# Side-chain recognition between a minibinder and maltodextrin glucosidase

The target was maltodextrin glucosidase from Enterobacterales.

Target sequence: MMLNAWHLPVPPFVKQSKDQLLITLWLTGEDPPQRIMLRTEHDNEETSVPMHKQRSQPQLGVTAWRAAIDLSSGQPRRRYSFKLLWHDRQRWFTPQGFSRMPPARLEQFAVDVPDIGPQWAADQIFYQIFPDRFRP

Starting minibinder sequence: MTVFERVFDLFLEAQRLFKKMSPEQRRELYRLMEDYLDVVEGYKPKSEEDEREYERYGERQERALRRLLRRVRQ

All structures and binding outcomes described here were predicted by computation, and none was measured.

## Helix 1 and the target surface around W6 and T28

The first mutant carried E5→Q in binder helix 1, where the glutamate had rested against target G61. Taken on its own, the mutation was predicted to favor binding over the starting design, the initial reference. Q5 kept that contact, reached target M1, and hydrogen-bonded to target T28 and the G61 backbone. An amide can donate hydrogen bonds as well as accept them, which probably explained the gain, although contacts also shifted elsewhere. This mutant became the reference.

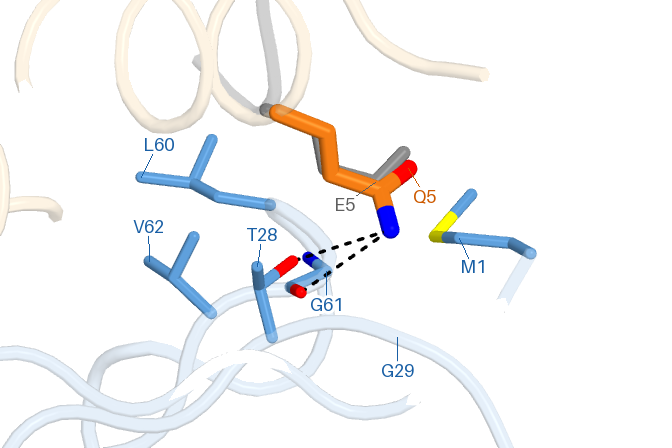
Binder E5→Q near target M1, T28 and G61, with the old side chain in gray, the new one in orange and target residues in blue. Here and below, any dashes link polar atoms that lie close in one sampled model; the description keeps to bonds found in a majority of the models.

F8→H altered a helix 1 ring that lay against target N4, W6, W26, L27, T28 and V62. Its effect was to reduce predicted binding sharply, and the reference was kept. The mutant could not be placed on the target with confidence. The smaller, more polar histidine was presumably a poor match for this largely hydrophobic patch.

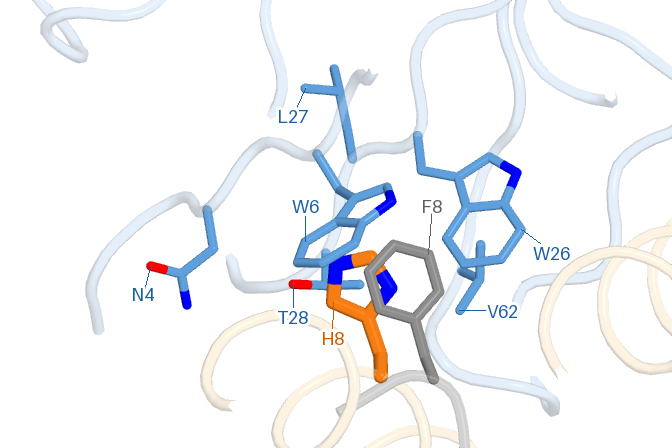
Binder F8→H among target W6, W26, L27 and V62.

One turn along the helix, L12→W enlarged a residue that touched target N4 and W6. The mutant was predicted to have much lower affinity and was set aside. W12 met target N4, A5 and P131 but not W6, while binder Q15 lost its hold on target W6 and L8, hydrogen bond included. The indole seemed too bulky to sit where leucine had.

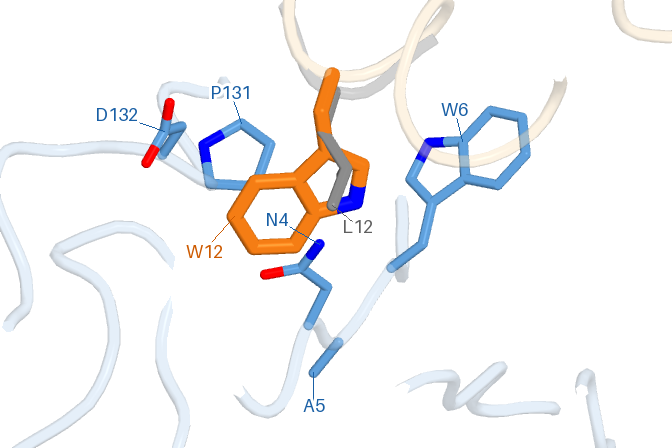
Binder L12→W with target N4, A5, W6 and P131.

F8→Y added a hydroxyl to the binder ring lying against target W6, W26 and their neighbors. Following this mutation, the target was expected to be bound far less well than by the reference. No reliable pose emerged. Together with the histidine result, this suggested that the site tolerated polar ring atoms poorly, and F8 stayed.

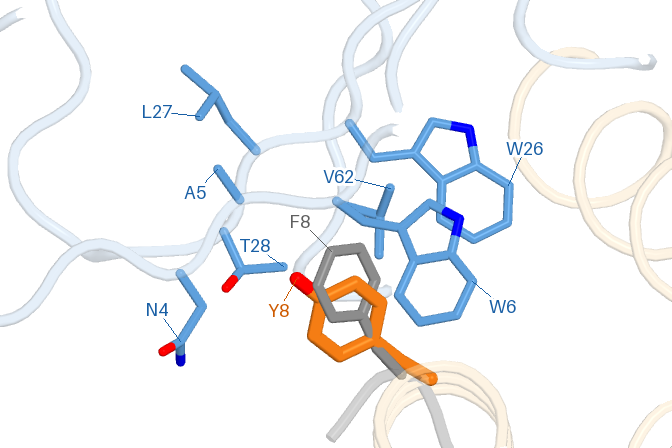
Binder F8→Y among target N4, W6, W26 and T28.

## Helix 2 and the contacts with the target's L60 loop

The next mutant combined F4→Y and K19→H in helix 1 with E41→L in helix 2. F4 had touched target L60, K19 had grazed target F130, P131 and D132, and E41 had lain against target W26 while forming a salt bridge with target R66. Taken together, the mutations appeared to disfavor modelled binding strongly, and none was kept. Losing the salt bridge may have mattered, but the pose was uncertain and the effects could not be separated.

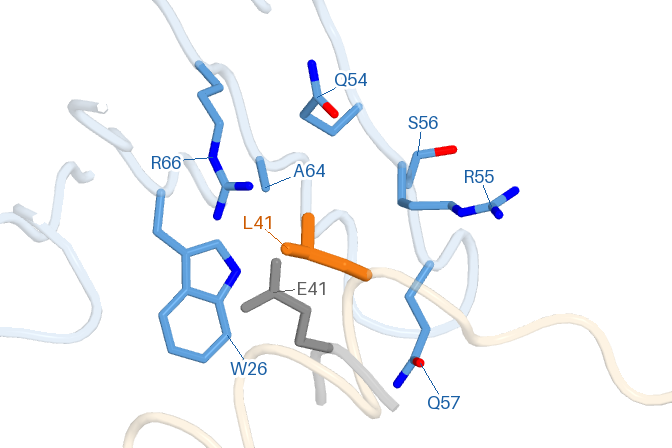
Binder E41→L near target W26, Q57 and R66.

M33→R put a charge into helix 2, where methionine had contacted target W6, L8 and F13. What it did was cut predicted binding steeply, so the reference stood. Of the target's residues, R33 touched only F130, and binder Q15, R26 and Y30 lost contacts with target L8, D123 and Q119, respectively. In this sequence, the likely cost was the side chain's departure from the hydrophobic patch.

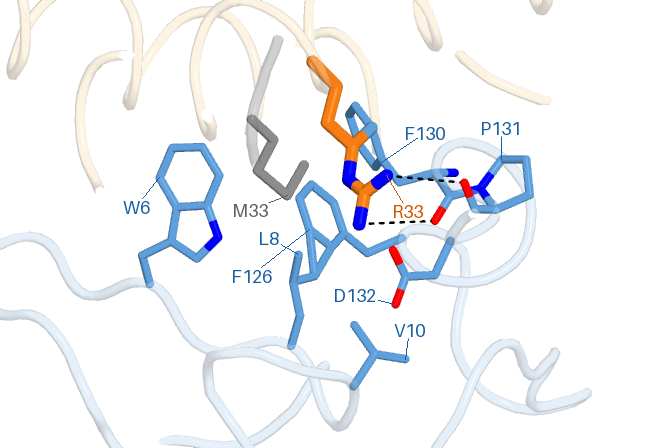
Binder M33→R with target W6, L8 and F130.

In the binder's N-terminal loop, T2→I replaced a threonine that touched target L60 and hydrogen-bonded to its backbone. The mutation was computed to lower affinity greatly and was dropped. The modelled complex was too uncertain to show contacts. Isoleucine is branched like threonine but lacks the hydroxyl, so loss of the hydrogen bond was a plausible cause.

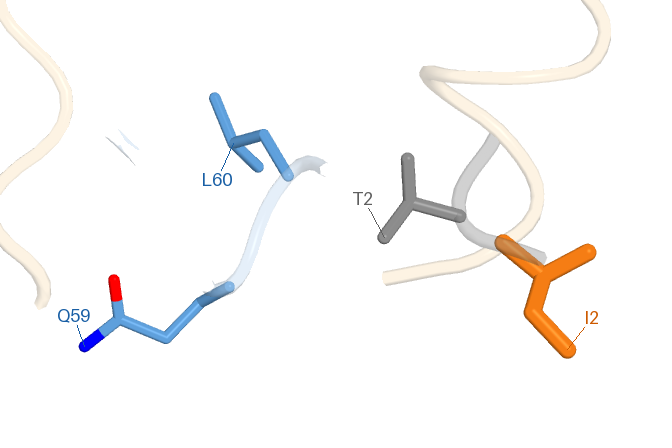
Binder T2→I beside target Q59 and L60.

M33→Y introduced an aromatic ring at the helix 2 position facing target W6, L8 and F13. With this change, the target was predicted to be held much more weakly than by the reference, which remained in place. No dependable arrangement was found. A rigid ring may have been unable to follow a surface that a flexible chain could fit.

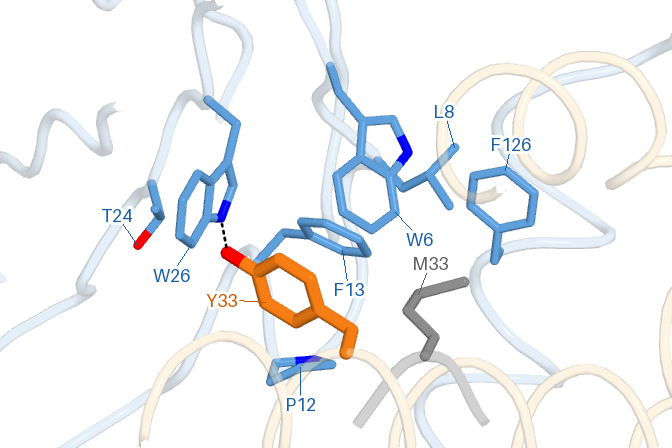
Binder M33→Y near target W6, L8 and F13.

F4→K exchanged the ring near the start of helix 1, which leaned on target L60, for a charged chain. On its own, it appeared to weigh heavily against computed binding and was not retained. The binder's position was left unresolved, but lysine would probably have covered the target's leucine less well than phenylalanine.

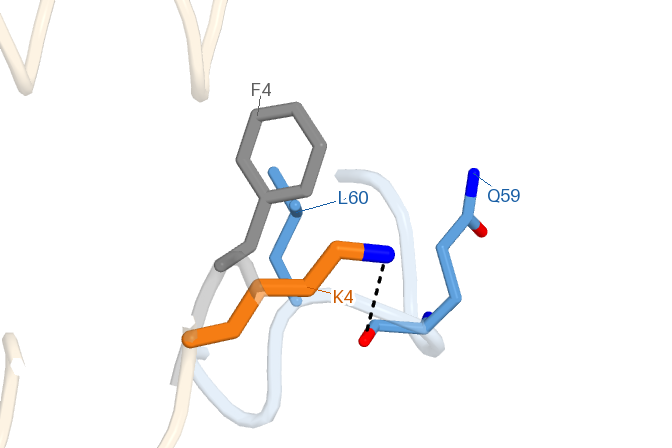
Binder F4→K beside target Q59 and L60.

T2→F placed a large ring at the loop position that hydrogen-bonded to the backbone of target L60. The result was a large fall in predicted binding, and T2 stayed. Here too there was no trustworthy pose. Since neither isoleucine nor phenylalanine could stand in for threonine, its hydroxyl seemed to matter more than added hydrophobic surface.

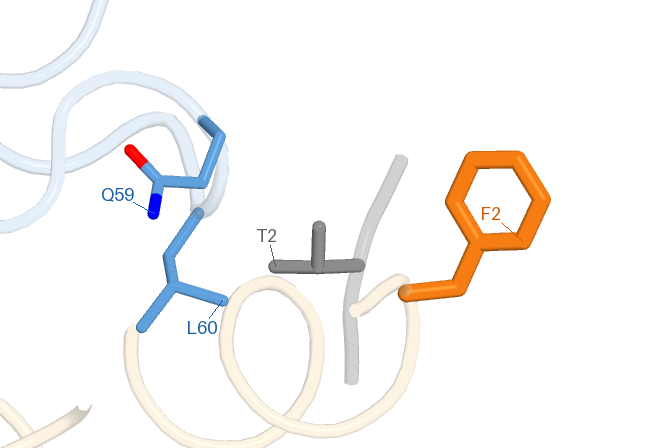
Binder T2→F beside target Q59 and L60.

## The two helices around target W6, L8 and W26

F11→M and F18→Y in helix 1 were made together with M33→R in helix 2. In the reference, F11 touched target W6, F18 touched target F126, and M33 touched target W6, L8 and F13. This mutant was predicted to have higher affinity and became the reference, with all three mutations carried forward alongside Q5.

M11 stayed on target W6, Y18 met target Q119, and R33 lay against target W6 and F13, although binder Q15 and R26 gave up some contacts. Arginine can associate favorably with aromatic rings, and the accompanying mutations may have let it reach the patch it had missed when introduced alone. No single mutation could be credited with the gain.

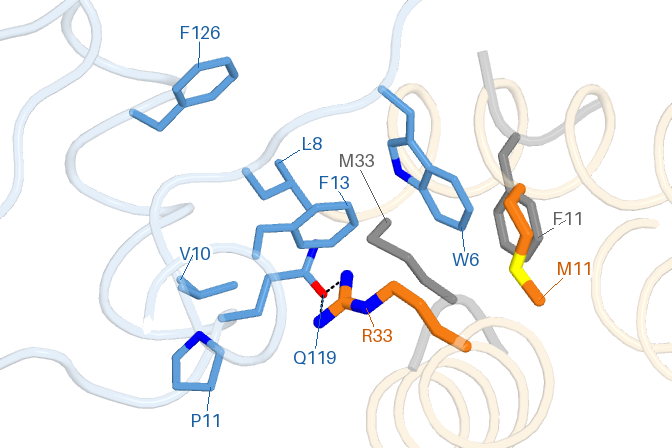
Binder M33→R and F11→M around target W6, L8 and F13.

E41→R reversed the charge of the helix 2 residue that touched target W26 and paired with target R66. After the reversal, the target was expected to be bound far more weakly than by the new reference. R41 still touched target W26 and a backbone hydrogen bond to target Q57 appeared, but the salt bridge was gone. Replacing an attractive pair with like charges was the probable cause, and E41 was kept.

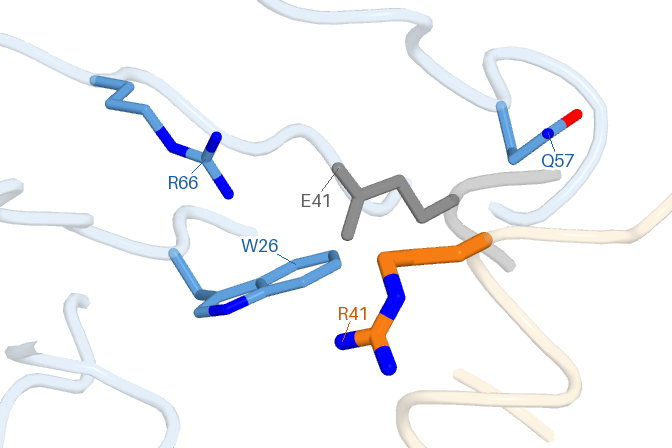
Binder E41→R with target W26, Q57 and R66.

L29→Y changed a helix 2 residue that had no consistent contact with the target. Taken alone, it appeared to favor modelled binding, and the mutant became the reference. Y29 only brushed target L8, while binder Y18 lost contact with target Q119 and binder R33 with target F13. These contacts did not explain the improvement.

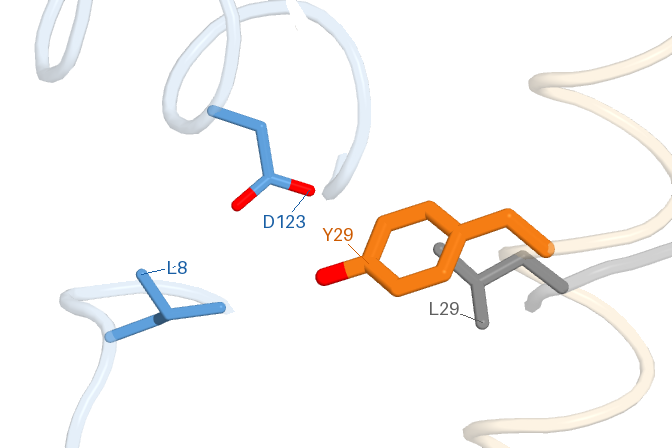
Binder L29→Y near target L8 and D123.

L37→V shortened a helix 2 side chain nestled among target W6, P12, F13 and W26. Its effect was a severe loss of predicted binding, and it was discarded. V37 reached only target P12, and binder V40 lost contact with target L60. Valine was apparently too short to span the aromatic cluster.

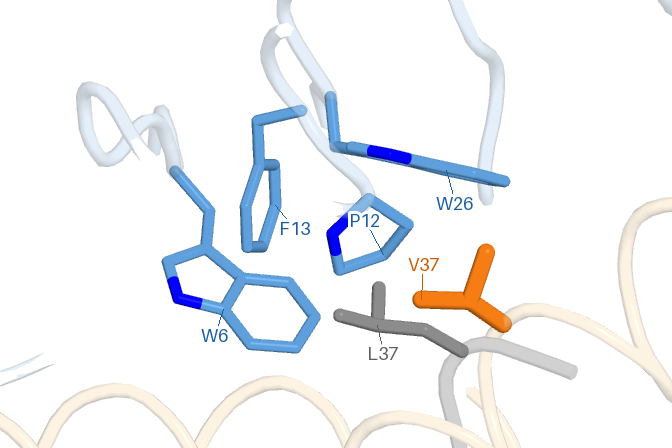
Binder L37→V among target W6, P12, F13 and W26.

## The target-facing side of helix 1

Q15→E replaced an amide that hydrogen-bonded to target W6 and touched target L8. The mutant was computed to have much lower affinity than the reference. E15 kept the contact with target L8 but lost the hydrogen bond, and binder T2 and V40 lost some packing. A new salt bridge between binder R26 and target D123, and renewed contact between binder Y18 and target Q119, did not compensate. The site probably preferred a neutral hydrogen-bonding group to a carboxylate, and Q15 stayed.

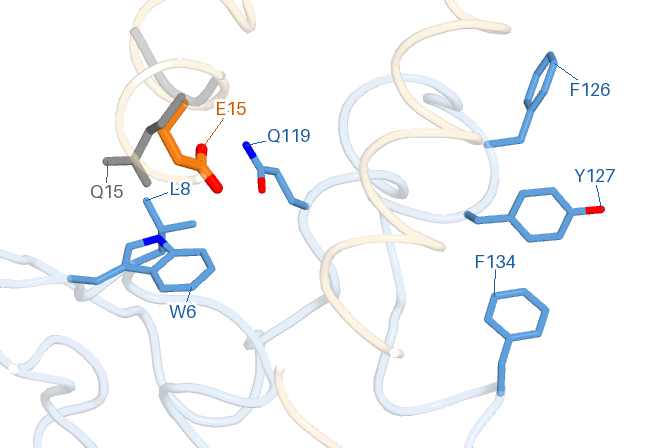
Binder Q15→E near target W6, L8 and F126.

Another mutant combined F4→Y, Q5→F and F8→I. F4 had touched target L60, Q5 had hydrogen-bonded to target T28 and G61, and F8 had covered the patch around target W6 and W26. Following these mutations, the target was predicted to be bound far worse than by the reference. No credible pose was obtained. Loss of the amide or of the F8 ring could have contributed, as could Y4, but none of these mutations was tested alone.

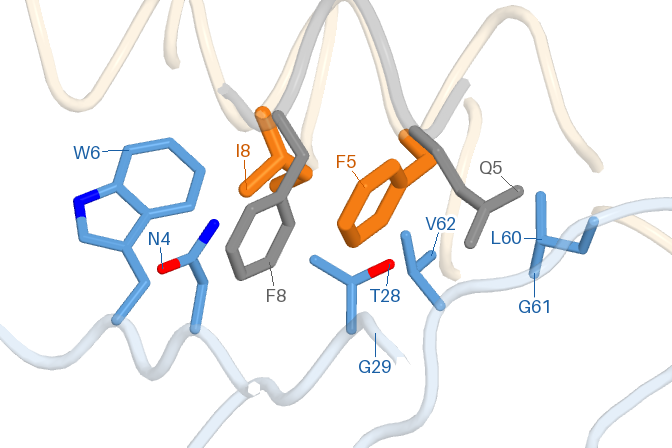
Binder Q5→F and F8→I, laid onto the reference's pose, with target N4, W6, T28 and G61.

## The interface as a whole

The best design carried E5→Q, F11→M, F18→Y, L29→Y and M33→R. Its interface was modelled with confidence, and it was predicted to bind far better than the starting design.

Final minibinder sequence: MTVFQRVFDLMLEAQRLYKKMSPEQRREYYRLREDYLDVVEGYKPKSEEDEREYERYGERQERALRRLLRRVRQ

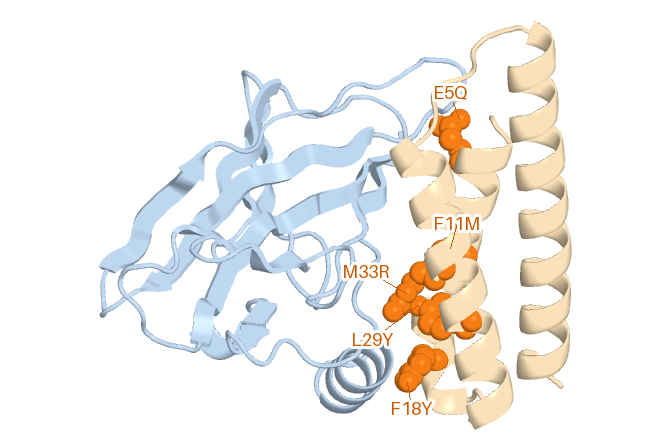
The final complex, with the target in pale blue, the binder in pale orange and the side chains that differ from the start as orange spheres.

The predictions favored a binder that covered target W6 and W26 with closely fitted hydrophobic side chains: phenylalanine at binder position 8 and leucine at 12 and 37, accompanied by binder M11, Y36 and V40. Binder F4 supplied nonpolar cover for target L60. Arginine at binder position 33 was favored only in company with M11 and Y18, and tyrosine at 29 helped for reasons that remained unclear.

Around this core, the favored designs had specific polar partners: binder T2 for the backbone of target L60, Q5 for target T28 and G61, Q15 for target W6, and an acidic E41 for target R66. In the binder, the predictions argued against polar rings at position 8, extra bulk at 12, a shorter chain at 37, tyrosine at 33, nonpolar replacements at 2, a negative charge at 15, and a positive charge at 4 or 41.